The target is a DUF306 domain-containing protein from Candidatus Rokubacteria bacterium.

Target sequence: MHDSFMARQAALLVNTWELALIERPDGQALTPDKPARYTLRLVEDGVVAIRAGDAWGVGAFTLAGQSLTFDRIVFAEGLPSESFAQVFVEALRAARTYVTRPGDLWVSAHPPFRILKFTAIQPHRW

Starting minibinder sequence: MSRRERRRAAVAILIRALRLARRLFGGRGALNRRTIRKIVRALNKQDPDVPLTEEDERYILSQFD

Computed backbone of the complex, before any changes:
């Protein structure tokens, strides 16, 4: 149990994650126009760097078992109203659990969201 | 955990997060005084219970040339 948890946690923390889609409870999929502009990088000491469209931000995350939650998400610039960037950040704030596989990260979220699906891109360097 | 301890922990977390963002997003100029003030203000609006102070802001800025 703990070894399996540690392996899942390690996979989460070695990749940069690019958003593929956000799914609502009714099955509607919301897809970014430019997936490379919607990314997460989580690191071991509990901090996350976030790209959301043309903006960047930072935050903290907490892991407990399969629980993954984000808090203190702040951006250097305001996000455009009614933008996909706003939707992405709202969905991150609603995150509750996660599952990782090689190359994939799925984050379950509270309504009005259901799931965020990410794909791994090369581990961030430096 | 006291308010002072929580504030110091929040400052430490923010500095680590900003260093990560600098590495990833490449903008050394993006972590100037103006940007750090905007981030501190945004954080204090989200979590007004233990707001970061002007002293905290100056300390954070001092970690970035």
């Amino acid at each position: 149990m703990h070894d399996s948890f540690m392996a899942r946690q390690a996979a989460l923390l070695v990749n940069t994650w690019e958003l593929a889609l956000i799914e609502r409870p009714d099955g509607q999929a919301l897809t970014p126009d430019k997936p490379a502009r919607y990314t997460l990088r989580l690191v071991e000491d509990g901090v996350v760097a976030i790209r959301a469209g043309d903006a960047w931000g930072v935050g903290a995350f907490t892991l407990a078992g399969q629980s993954l939650t984000f808090d203190r998400i702040v951006f250097a610039e305001g996000l455009p109203s009614e933008s996909f960037a706003q939707v992405f950040v709202e969905a991150l704030r609603a995150a509750r659990t996660y599952v990782t596989r090689p190359g994939d990260l799925w984050v379950s979220a509270h309504p009005p969201f259901r799931i965020l699906k990410f794909t791994a891109i090369q581990p961030h360097r430096w | 955990m006291s308010r002072r301890e929580r504030r110091r922990a929040a400052v430490a977390i923010l500095i680590r997060a900003l260093r990560l963002a600098r590495r990833l997003f490449g903008g050394r100029g993006a972590l100037n005084r103006r940007t750090i003030r905007k981030i501190v203000r945004a954080l204090n609006k989200q979590d007004p219970d233990v707001p970061l102070t002007e002293e905290d802001e100056r300390y954070i800025l001092s970690q970035f040339d």

All structures and binding outcomes here are computed, not measured.

Does changing the binder's Leu18 to Tyr and Ala42 to Ser leave predicted affinity intact? Leu18 rests against the target's Trp56 and Val58, and Ala42 against its Val74.

Prediction: No, affinity drops sharply, and the starting design remains the incumbent, the best so far. No reliable complex emerges, so one can only infer that tyrosine may be too bulky for this spot on helix 1.

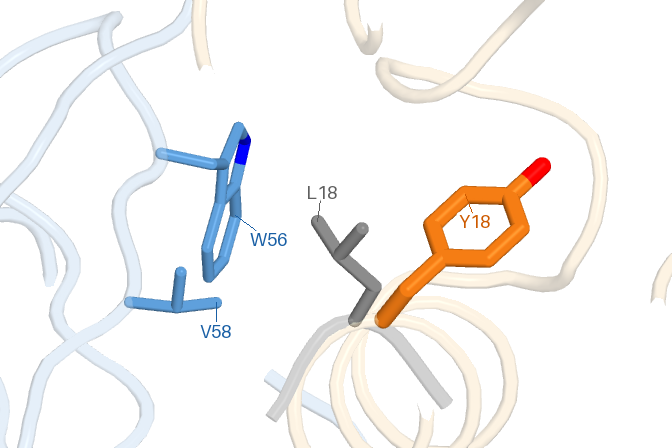
Leu18 to Tyr, with the old side chain gray, the new one orange, and target residues Trp56 and Val58 blue. Here and below, any dashes link polar atoms that lie close in one sampled model; the text follows the consensus of the predictions, so the two can differ.

Is the target predicted to be bound less tightly after Ala21 to Leu and Arg34 to Glu? Ala21, in helix 1, touches the target's Trp56, while Arg34, in helix 2, grazes its Glu77.

Prediction: Yes, far less tightly, and the binder's placement becomes uncertain. Leucine may crowd the tryptophan, or the two glutamates may repel each other.

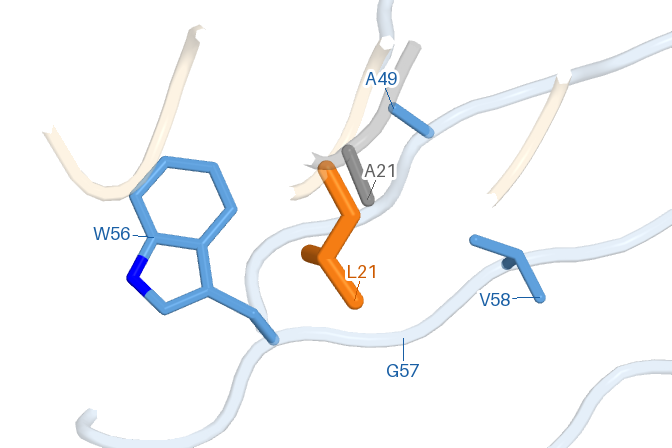
Ala21 to Leu, with target residues Ala49, Trp56 and Val58.

Are Arg16 to Gln and Leu18 to Glu a predicted gain-of-affinity pair? Arg16, in helix 1, forms a salt bridge with the target's Asp45 and hydrogen-bonds to its backbone. Leu18 meets the target's Trp56 and Val58.

Prediction: No, they greatly reduce affinity, leaving no trustworthy contacts. Losing a charge pair and putting a charge against nonpolar side chains could both be costly.

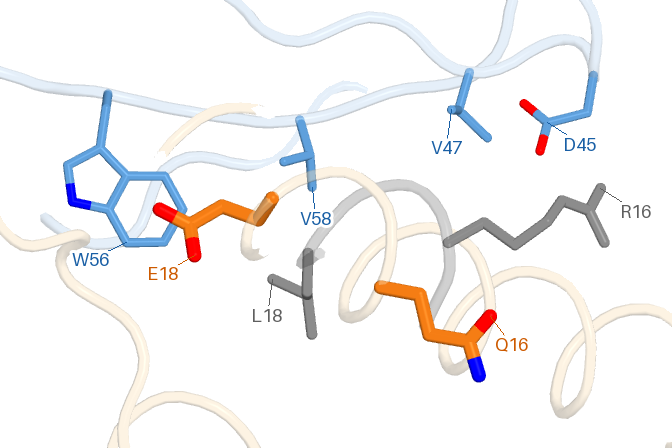
Arg16 to Gln and Leu18 to Glu, overlaid on the earlier complex near target residues Asp45, Trp56 and Val58.

Could you check whether Ala17 to Ser, Leu20 to Asn and Leu31 to Ser are expected to give the target a stronger partner? From helix 1, Ala17 contacts the target's Val47 and Val58, and Leu20 its Val43, Val48 and Ala49. Leu31, in the following loop, touches its Trp56.

Prediction: No, a much weaker one, with no clear binding arrangement. The polar replacements probably suit this hydrophobic surface poorly.

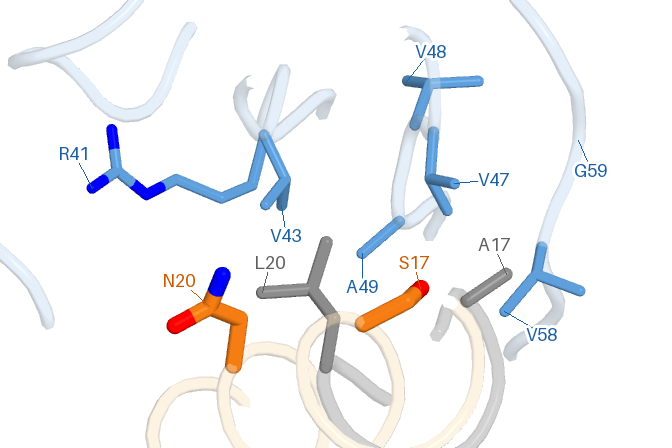
Ala17 to Ser and Leu20 to Asn, with target residues Val43, Val47 and Val58.

Can you tell me whether Arg23 to His and Gln46 to Asn affect modelled binding? Arg23, in helix 1, brushes the target's Trp126, and Gln46, in helix 2, hydrogen-bonds to its Ile73 backbone.

Prediction: They seem to: binding weakens greatly, and the complex is no longer modelled reliably. Asparagine may be too short to keep the hydrogen bond, though histidine could share the blame.

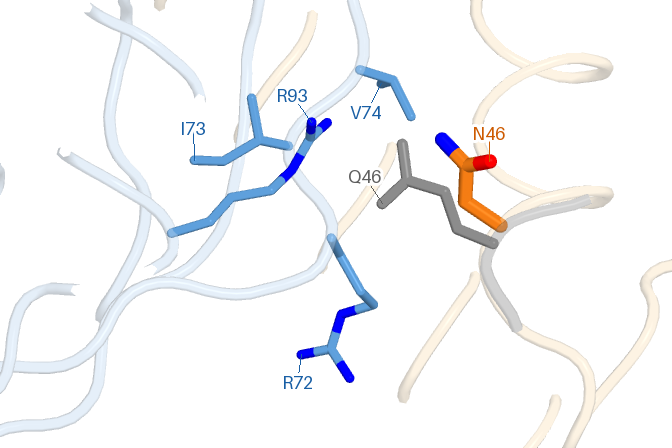
Gln46 to Asn, overlaid on the earlier complex near target residues Arg72, Ile73 and Val74.

Does computed affinity survive Leu18 to Asp and Leu24 to Arg? Both sit in helix 1, Leu18 against the target's Trp56 and Val58, and Leu24 along its Arg41.

Prediction: No, affinity falls steeply, and no dependable interface remains. Aspartate presumably gives up hydrophobic contact, while the new arginine would face another positive charge.

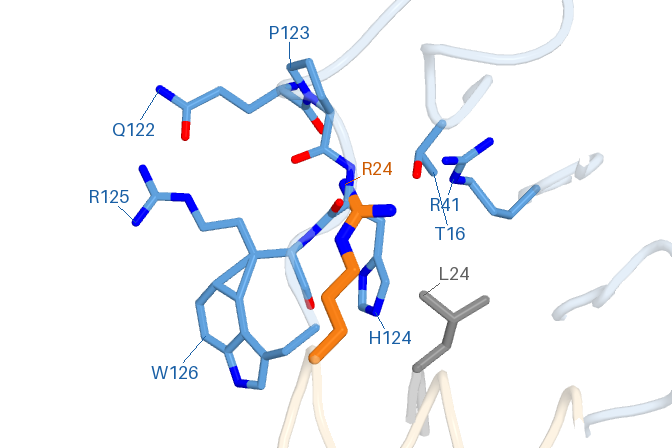
Leu24 to Arg, overlaid on the earlier complex near target residues Arg41 and Trp126.

Is the target expected to be held less tightly after Leu24 to Asn and Phe25 to Glu? Leu24 touches the target's Arg41, and neighbouring Phe25 covers its Ala49, Ile50, Arg51 and Trp56.

Prediction: Yes, much less tightly, with no convincing fit. Burying a carboxylate where the ring sits is a plausible penalty, although asparagine may contribute.

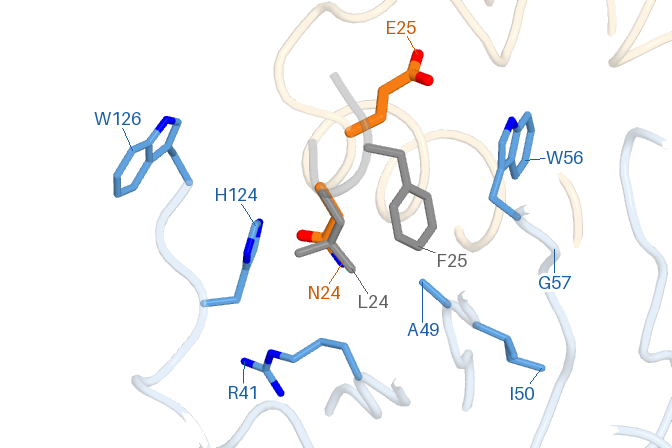
Leu24 to Asn and Phe25 to Glu, overlaid on the earlier complex near target residues Arg41, Ala49 and Trp56.

Do Ala42 to Gln and Glu54 to Asp bring a gain in predicted affinity? Ala42, in helix 2, touches the target's Val74, while Glu54, in helix 3, makes no lasting contact.

Prediction: Yes, affinity improves, and both replacements enter the incumbent. Gln42 keeps the valine contact and hydrogen-bonds to the target's Phe75 backbone. Since Asp54 stays unengaged, that bond is the likelier cause, though it is not tested alone.

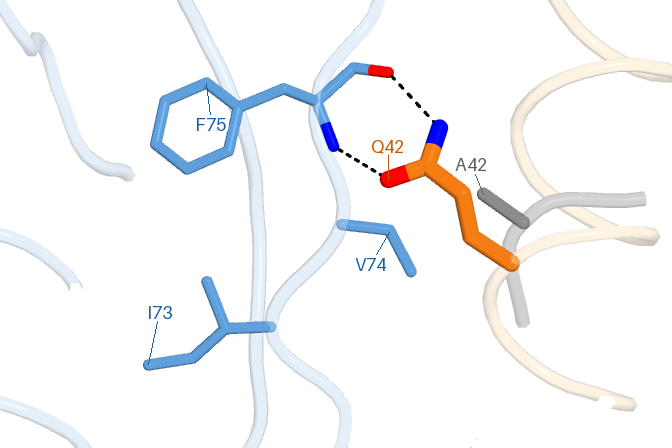
Ala42 to Gln, with target residues Ile73, Val74 and Phe75.

Could you check whether Ile13 to Phe and Gly29 to Ile are predicted to make a stronger partner than the incumbent? Ile13, in helix 1, only skims the target's Val47, and Gly29, in the loop, has no regular contact.

Prediction: Yes, a stronger partner, and both are carried forward. Phe13 spreads over the target's Val47, Gly59, Ala60 and Arg72, and Ile29 meets its Trp56 and Trp126, although Leu18 leaves its Val58. Either replacement may help by burying more nonpolar surface.

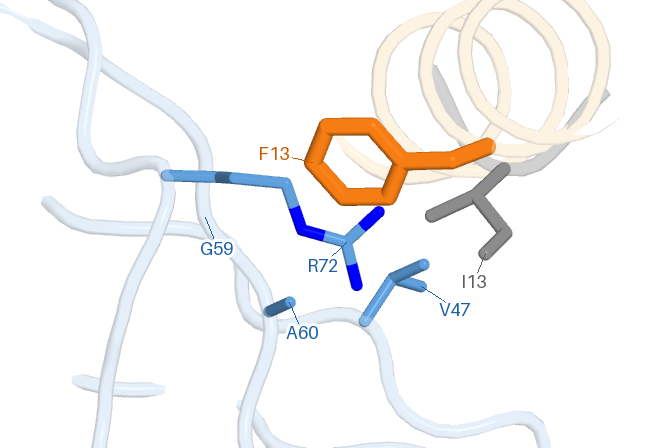
Ile13 to Phe, with target residues Val47, Gly59, Ala60 and Arg72.

Do Arg28 to Glu and Lys38 to Asn affect modelled binding? Loop residue Arg28 leans on the target's Trp126 and hydrogen-bonds to its backbone, but lies near the target's like-charged Arg51. Lys38, in helix 2, pairs with the target's Glu77.

Prediction: They don't appear to, so the incumbent stays. Glu28 forms a salt bridge with the target's Arg51, and Asn38 hydrogen-bonds to its Ala76 backbone. The new interactions may simply offset those lost.

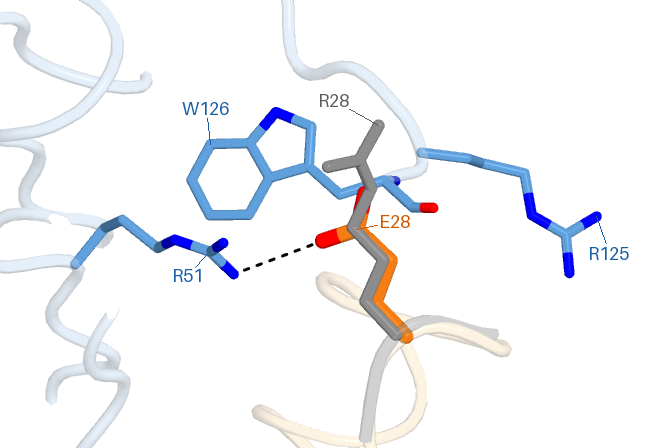
Arg28 to Glu, with target residues Arg51, Arg125 and Trp126.

Do Arg7 to Gln and Asp47 to Glu leave computed affinity intact? Neither Arg7, in helix 1, nor Asp47, in the loop after helix 2, consistently touches the target.

Prediction: Yes, affinity is about the same, and neither is kept. The longer Glu47 reaches the target's Arg72 to form a salt bridge, while the binder's Leu43 loses the target's Val74. An added charge pair need not bring a net gain.

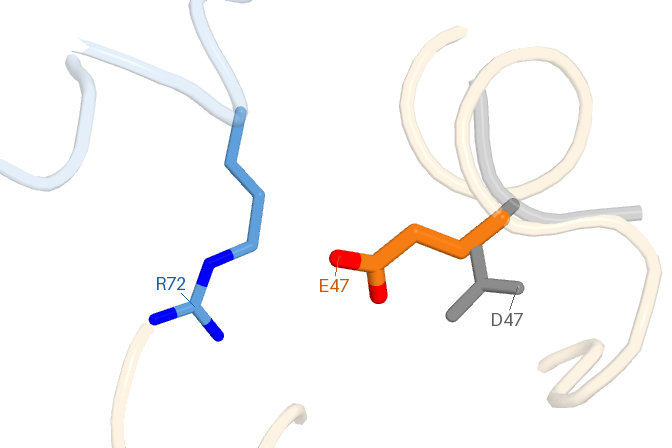
Asp47 to Glu, with target residue Arg72.

Is the target predicted to be bound less tightly after Phe25 to Ala and Arg28 to Lys? Phe25 now lies against the target's Ala49, Trp56 and Trp126, the last of which Arg28 also holds.

Prediction: No, about equally tightly, and the incumbent stands. Ala25 just grazes the target's Trp126, Lys28 disengages, and Leu20 loses the target's Val48. However, the binder's Ala21 now touches that tryptophan and its Leu24 makes a backbone hydrogen bond to it, perhaps compensating for the missing ring.

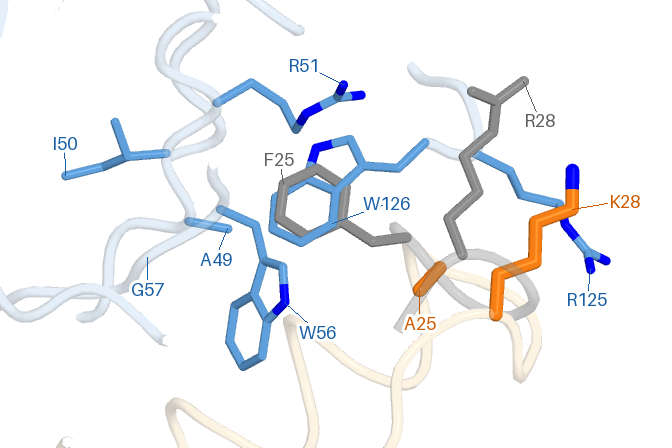
Phe25 to Ala and Arg28 to Lys, with target residues Ala49, Arg51, Trp56 and Trp126.

Are Arg28 to Glu and Leu31 to Ile predicted gain-of-affinity replacements? In the loop, Arg28 holds the target's Trp126 close to its Arg51, and Leu31 rests on its Trp56.

Prediction: No, affinity is essentially unchanged, and neither is adopted. Glu28 again pairs with the target's Arg51, while Ile31 scarcely reaches its Trp56. Better charge matching may be cancelled by poorer contact with the tryptophans.

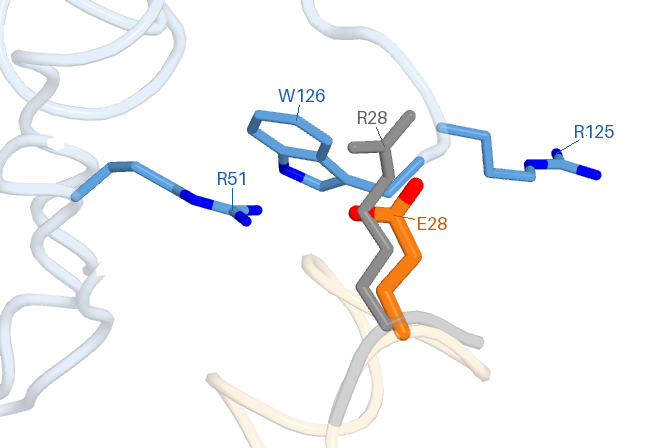
Arg28 to Glu, beside target residues Arg51 and Trp126.

Could you check whether Phe13 to Glu, Ala21 to Tyr and Lys38 to His are expected to make a stronger partner? Phe13 covers the target's Val47, Gly59, Ala60 and Arg72, Ala21 touches its Trp56, and Lys38 pairs with its Glu77.

Prediction: No, a far weaker one. Glu13 keeps only the arginine, gaining a salt bridge, while His38 touches the glutamate without one. Tyr21 contacts the target's Trp56, Gly57, Val58 and Ala76, and the binder's Leu18, Ile29 and Leu31 all lose that tryptophan. Crowding at position 21 and lost nonpolar contact at 13 are both plausible causes.

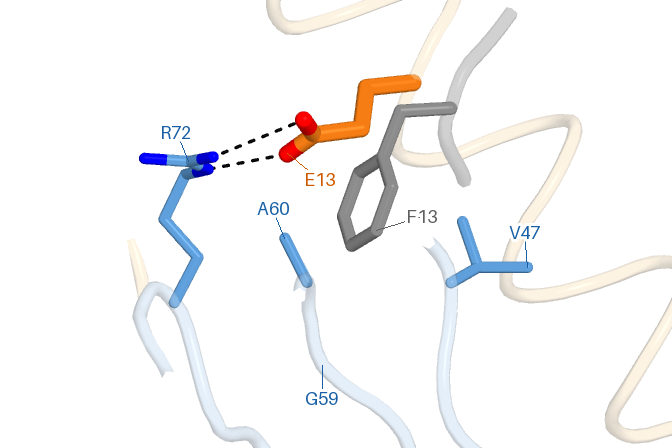
Phe13 to Glu, with target residues Val47, Gly59, Ala60 and Arg72.

Can you tell me whether Ile29 to Val and Ile39 to Thr affect modelled binding? Ile29 touches the target's Trp56 and Trp126, and Ile39, in helix 2, its Trp56, Val74 and Ala76.

Prediction: They don't appear to, and the incumbent remains. Val29 retains only the target's Trp56, and Thr39 only its Val74. Some packing elsewhere is lost, though Arg28 gains a backbone hydrogen bond with the target's Trp56 and Lys38 reaches its Ala76. The contacts do not clearly explain this tolerance.

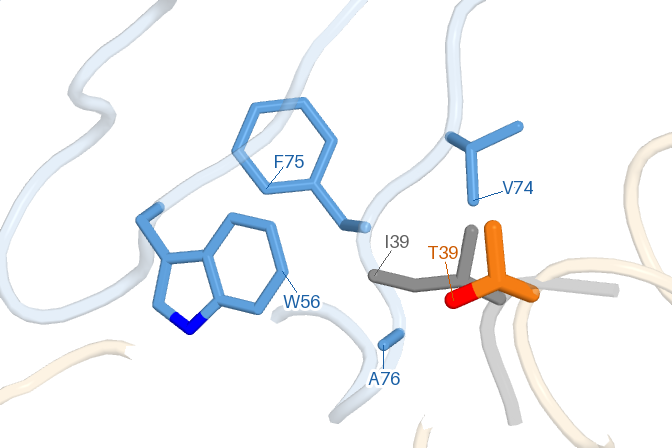
Ile39 to Thr, with target residues Trp56, Val74 and Ala76.

Is computed affinity intact after Ile29 to Tyr and Leu31 to Gln? Both loop residues lie against the target's Trp56, and Ile29 also meets its Trp126.

Prediction: No, affinity drops. Tyr29 contacts the target's Trp56, Gly57 and Ala76, hydrogen-bonding to the alanine's backbone, but leaves its Trp126. Gln31 disengages, and the binder's Ala17, Leu18 and Leu20 lose some packing. The larger ring may unsettle the fit, and glutamine probably substitutes poorly for leucine.

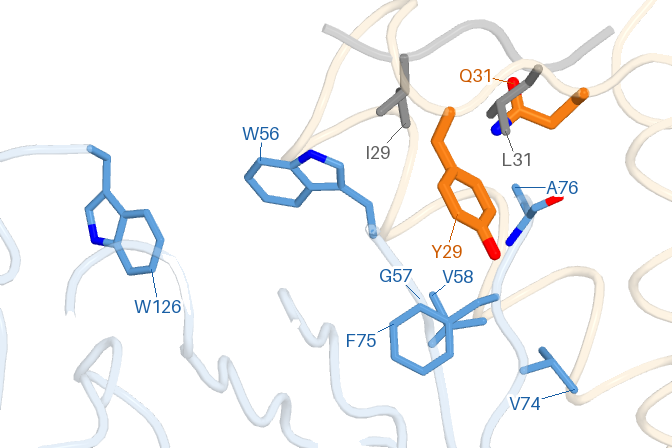
Ile29 to Tyr and Leu31 to Gln, with target residues Trp56, Ala76 and Trp126.

Is the target expected to be bound less tightly after Leu24 to Glu, Ile39 to Met and Asp47 to Glu? Leu24 touches the target's Arg41, Ile39 meets its Trp56, Val74 and Ala76, and Asp47 has no stable partner.

Prediction: No, more tightly, and this becomes the incumbent. Glu24 forms a salt bridge with the target's Arg41 and touches its Ala49, Met39 adds its Phe75, and Glu47 pairs with its Arg72. Since Glu47 brings no gain in an earlier step, the other replacements seem likelier contributors, but neither is isolated.

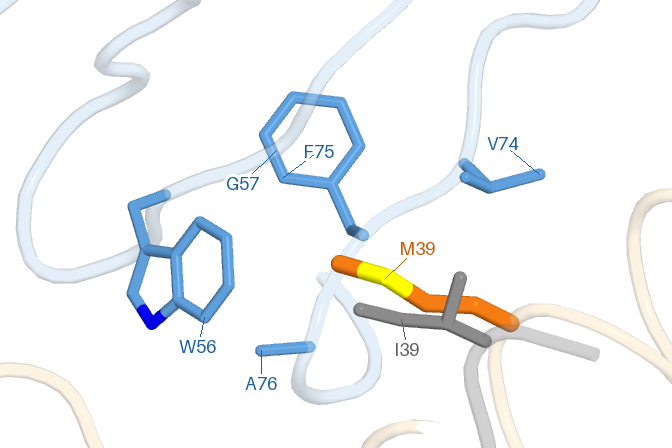
Ile39 to Met, with target residues Trp56, Val74, Phe75 and Ala76.

Do Arg16 to Ile and Ile29 to Phe bring a gain in predicted affinity? Arg16 forms a salt bridge with the target's Asp45, and Ile29 contacts its Trp56 and Trp126.

Prediction: No, they reduce affinity. Ile16 touches the target's Asp45 and Val47 without a salt bridge, and Phe29 trades its Trp126 for Ala76. The binder's Leu18 and Ala21 lose the target's Trp56, and Phe25 loses its Arg51. As with tyrosine, a ring at 29 may displace its neighbours, though the lost charge pair could matter too.

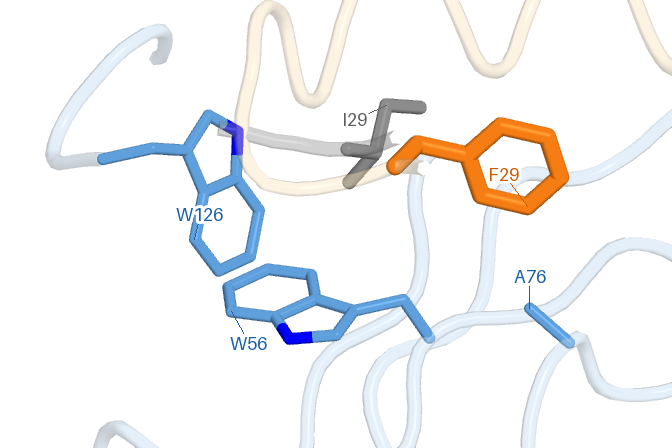
Ile29 to Phe, with target residues Trp56, Ala76 and Trp126.

The best design overall carries Ile13 to Phe, Leu24 to Glu, Gly29 to Ile, Ile39 to Met, Ala42 to Gln, Asp47 to Glu and Glu54 to Asp. It is predicted to bind far better than the start, with a confidently modelled interface.

Final sequence: MSRRERRRAAVAFLIRALRLARREFGGRIALNRRTIRKMVRQLNKQEPDVPLTDEDERYILSQFD

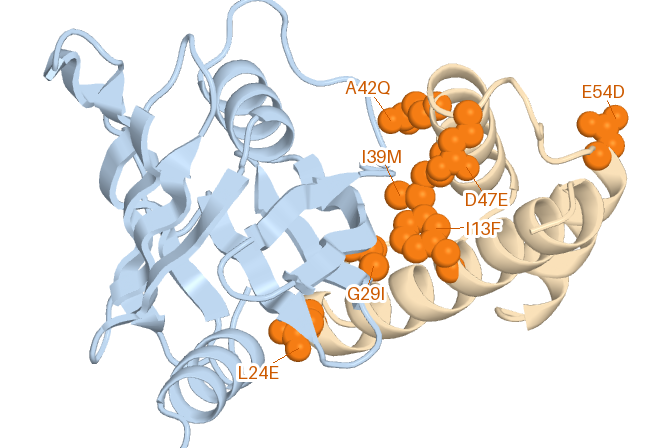
The whole final complex, with the target pale blue, the binder pale orange, and side chains that differ from the start as orange spheres.

What does this target want from a binder? Because every step combines replacements, preferences at single positions are inferences. The predictions favor hydrophobic cover over the target's strands, especially Trp56, from the binder's Phe13, Leu18, Leu20, Ile29, Leu31 and Met39, with small alanines at 17 and 21. Around that core they favor complementary charges, with the binder's Arg16 facing the target's Asp45 and Glu24 facing its Arg41, and glutamines at 42 and 46 long enough to reach the target's loop backbone.

Binder positions 28, 38 and 47 look more forgiving, and alanine at 25, valine at 29 and threonine at 39 are tolerated in the combinations tried. The predictions argue against bulky residues at 21, aromatic rings at 18 or 29, acidic residues at 13, 18 or 25, polar ones at 20 or 31, and a positive charge at 24.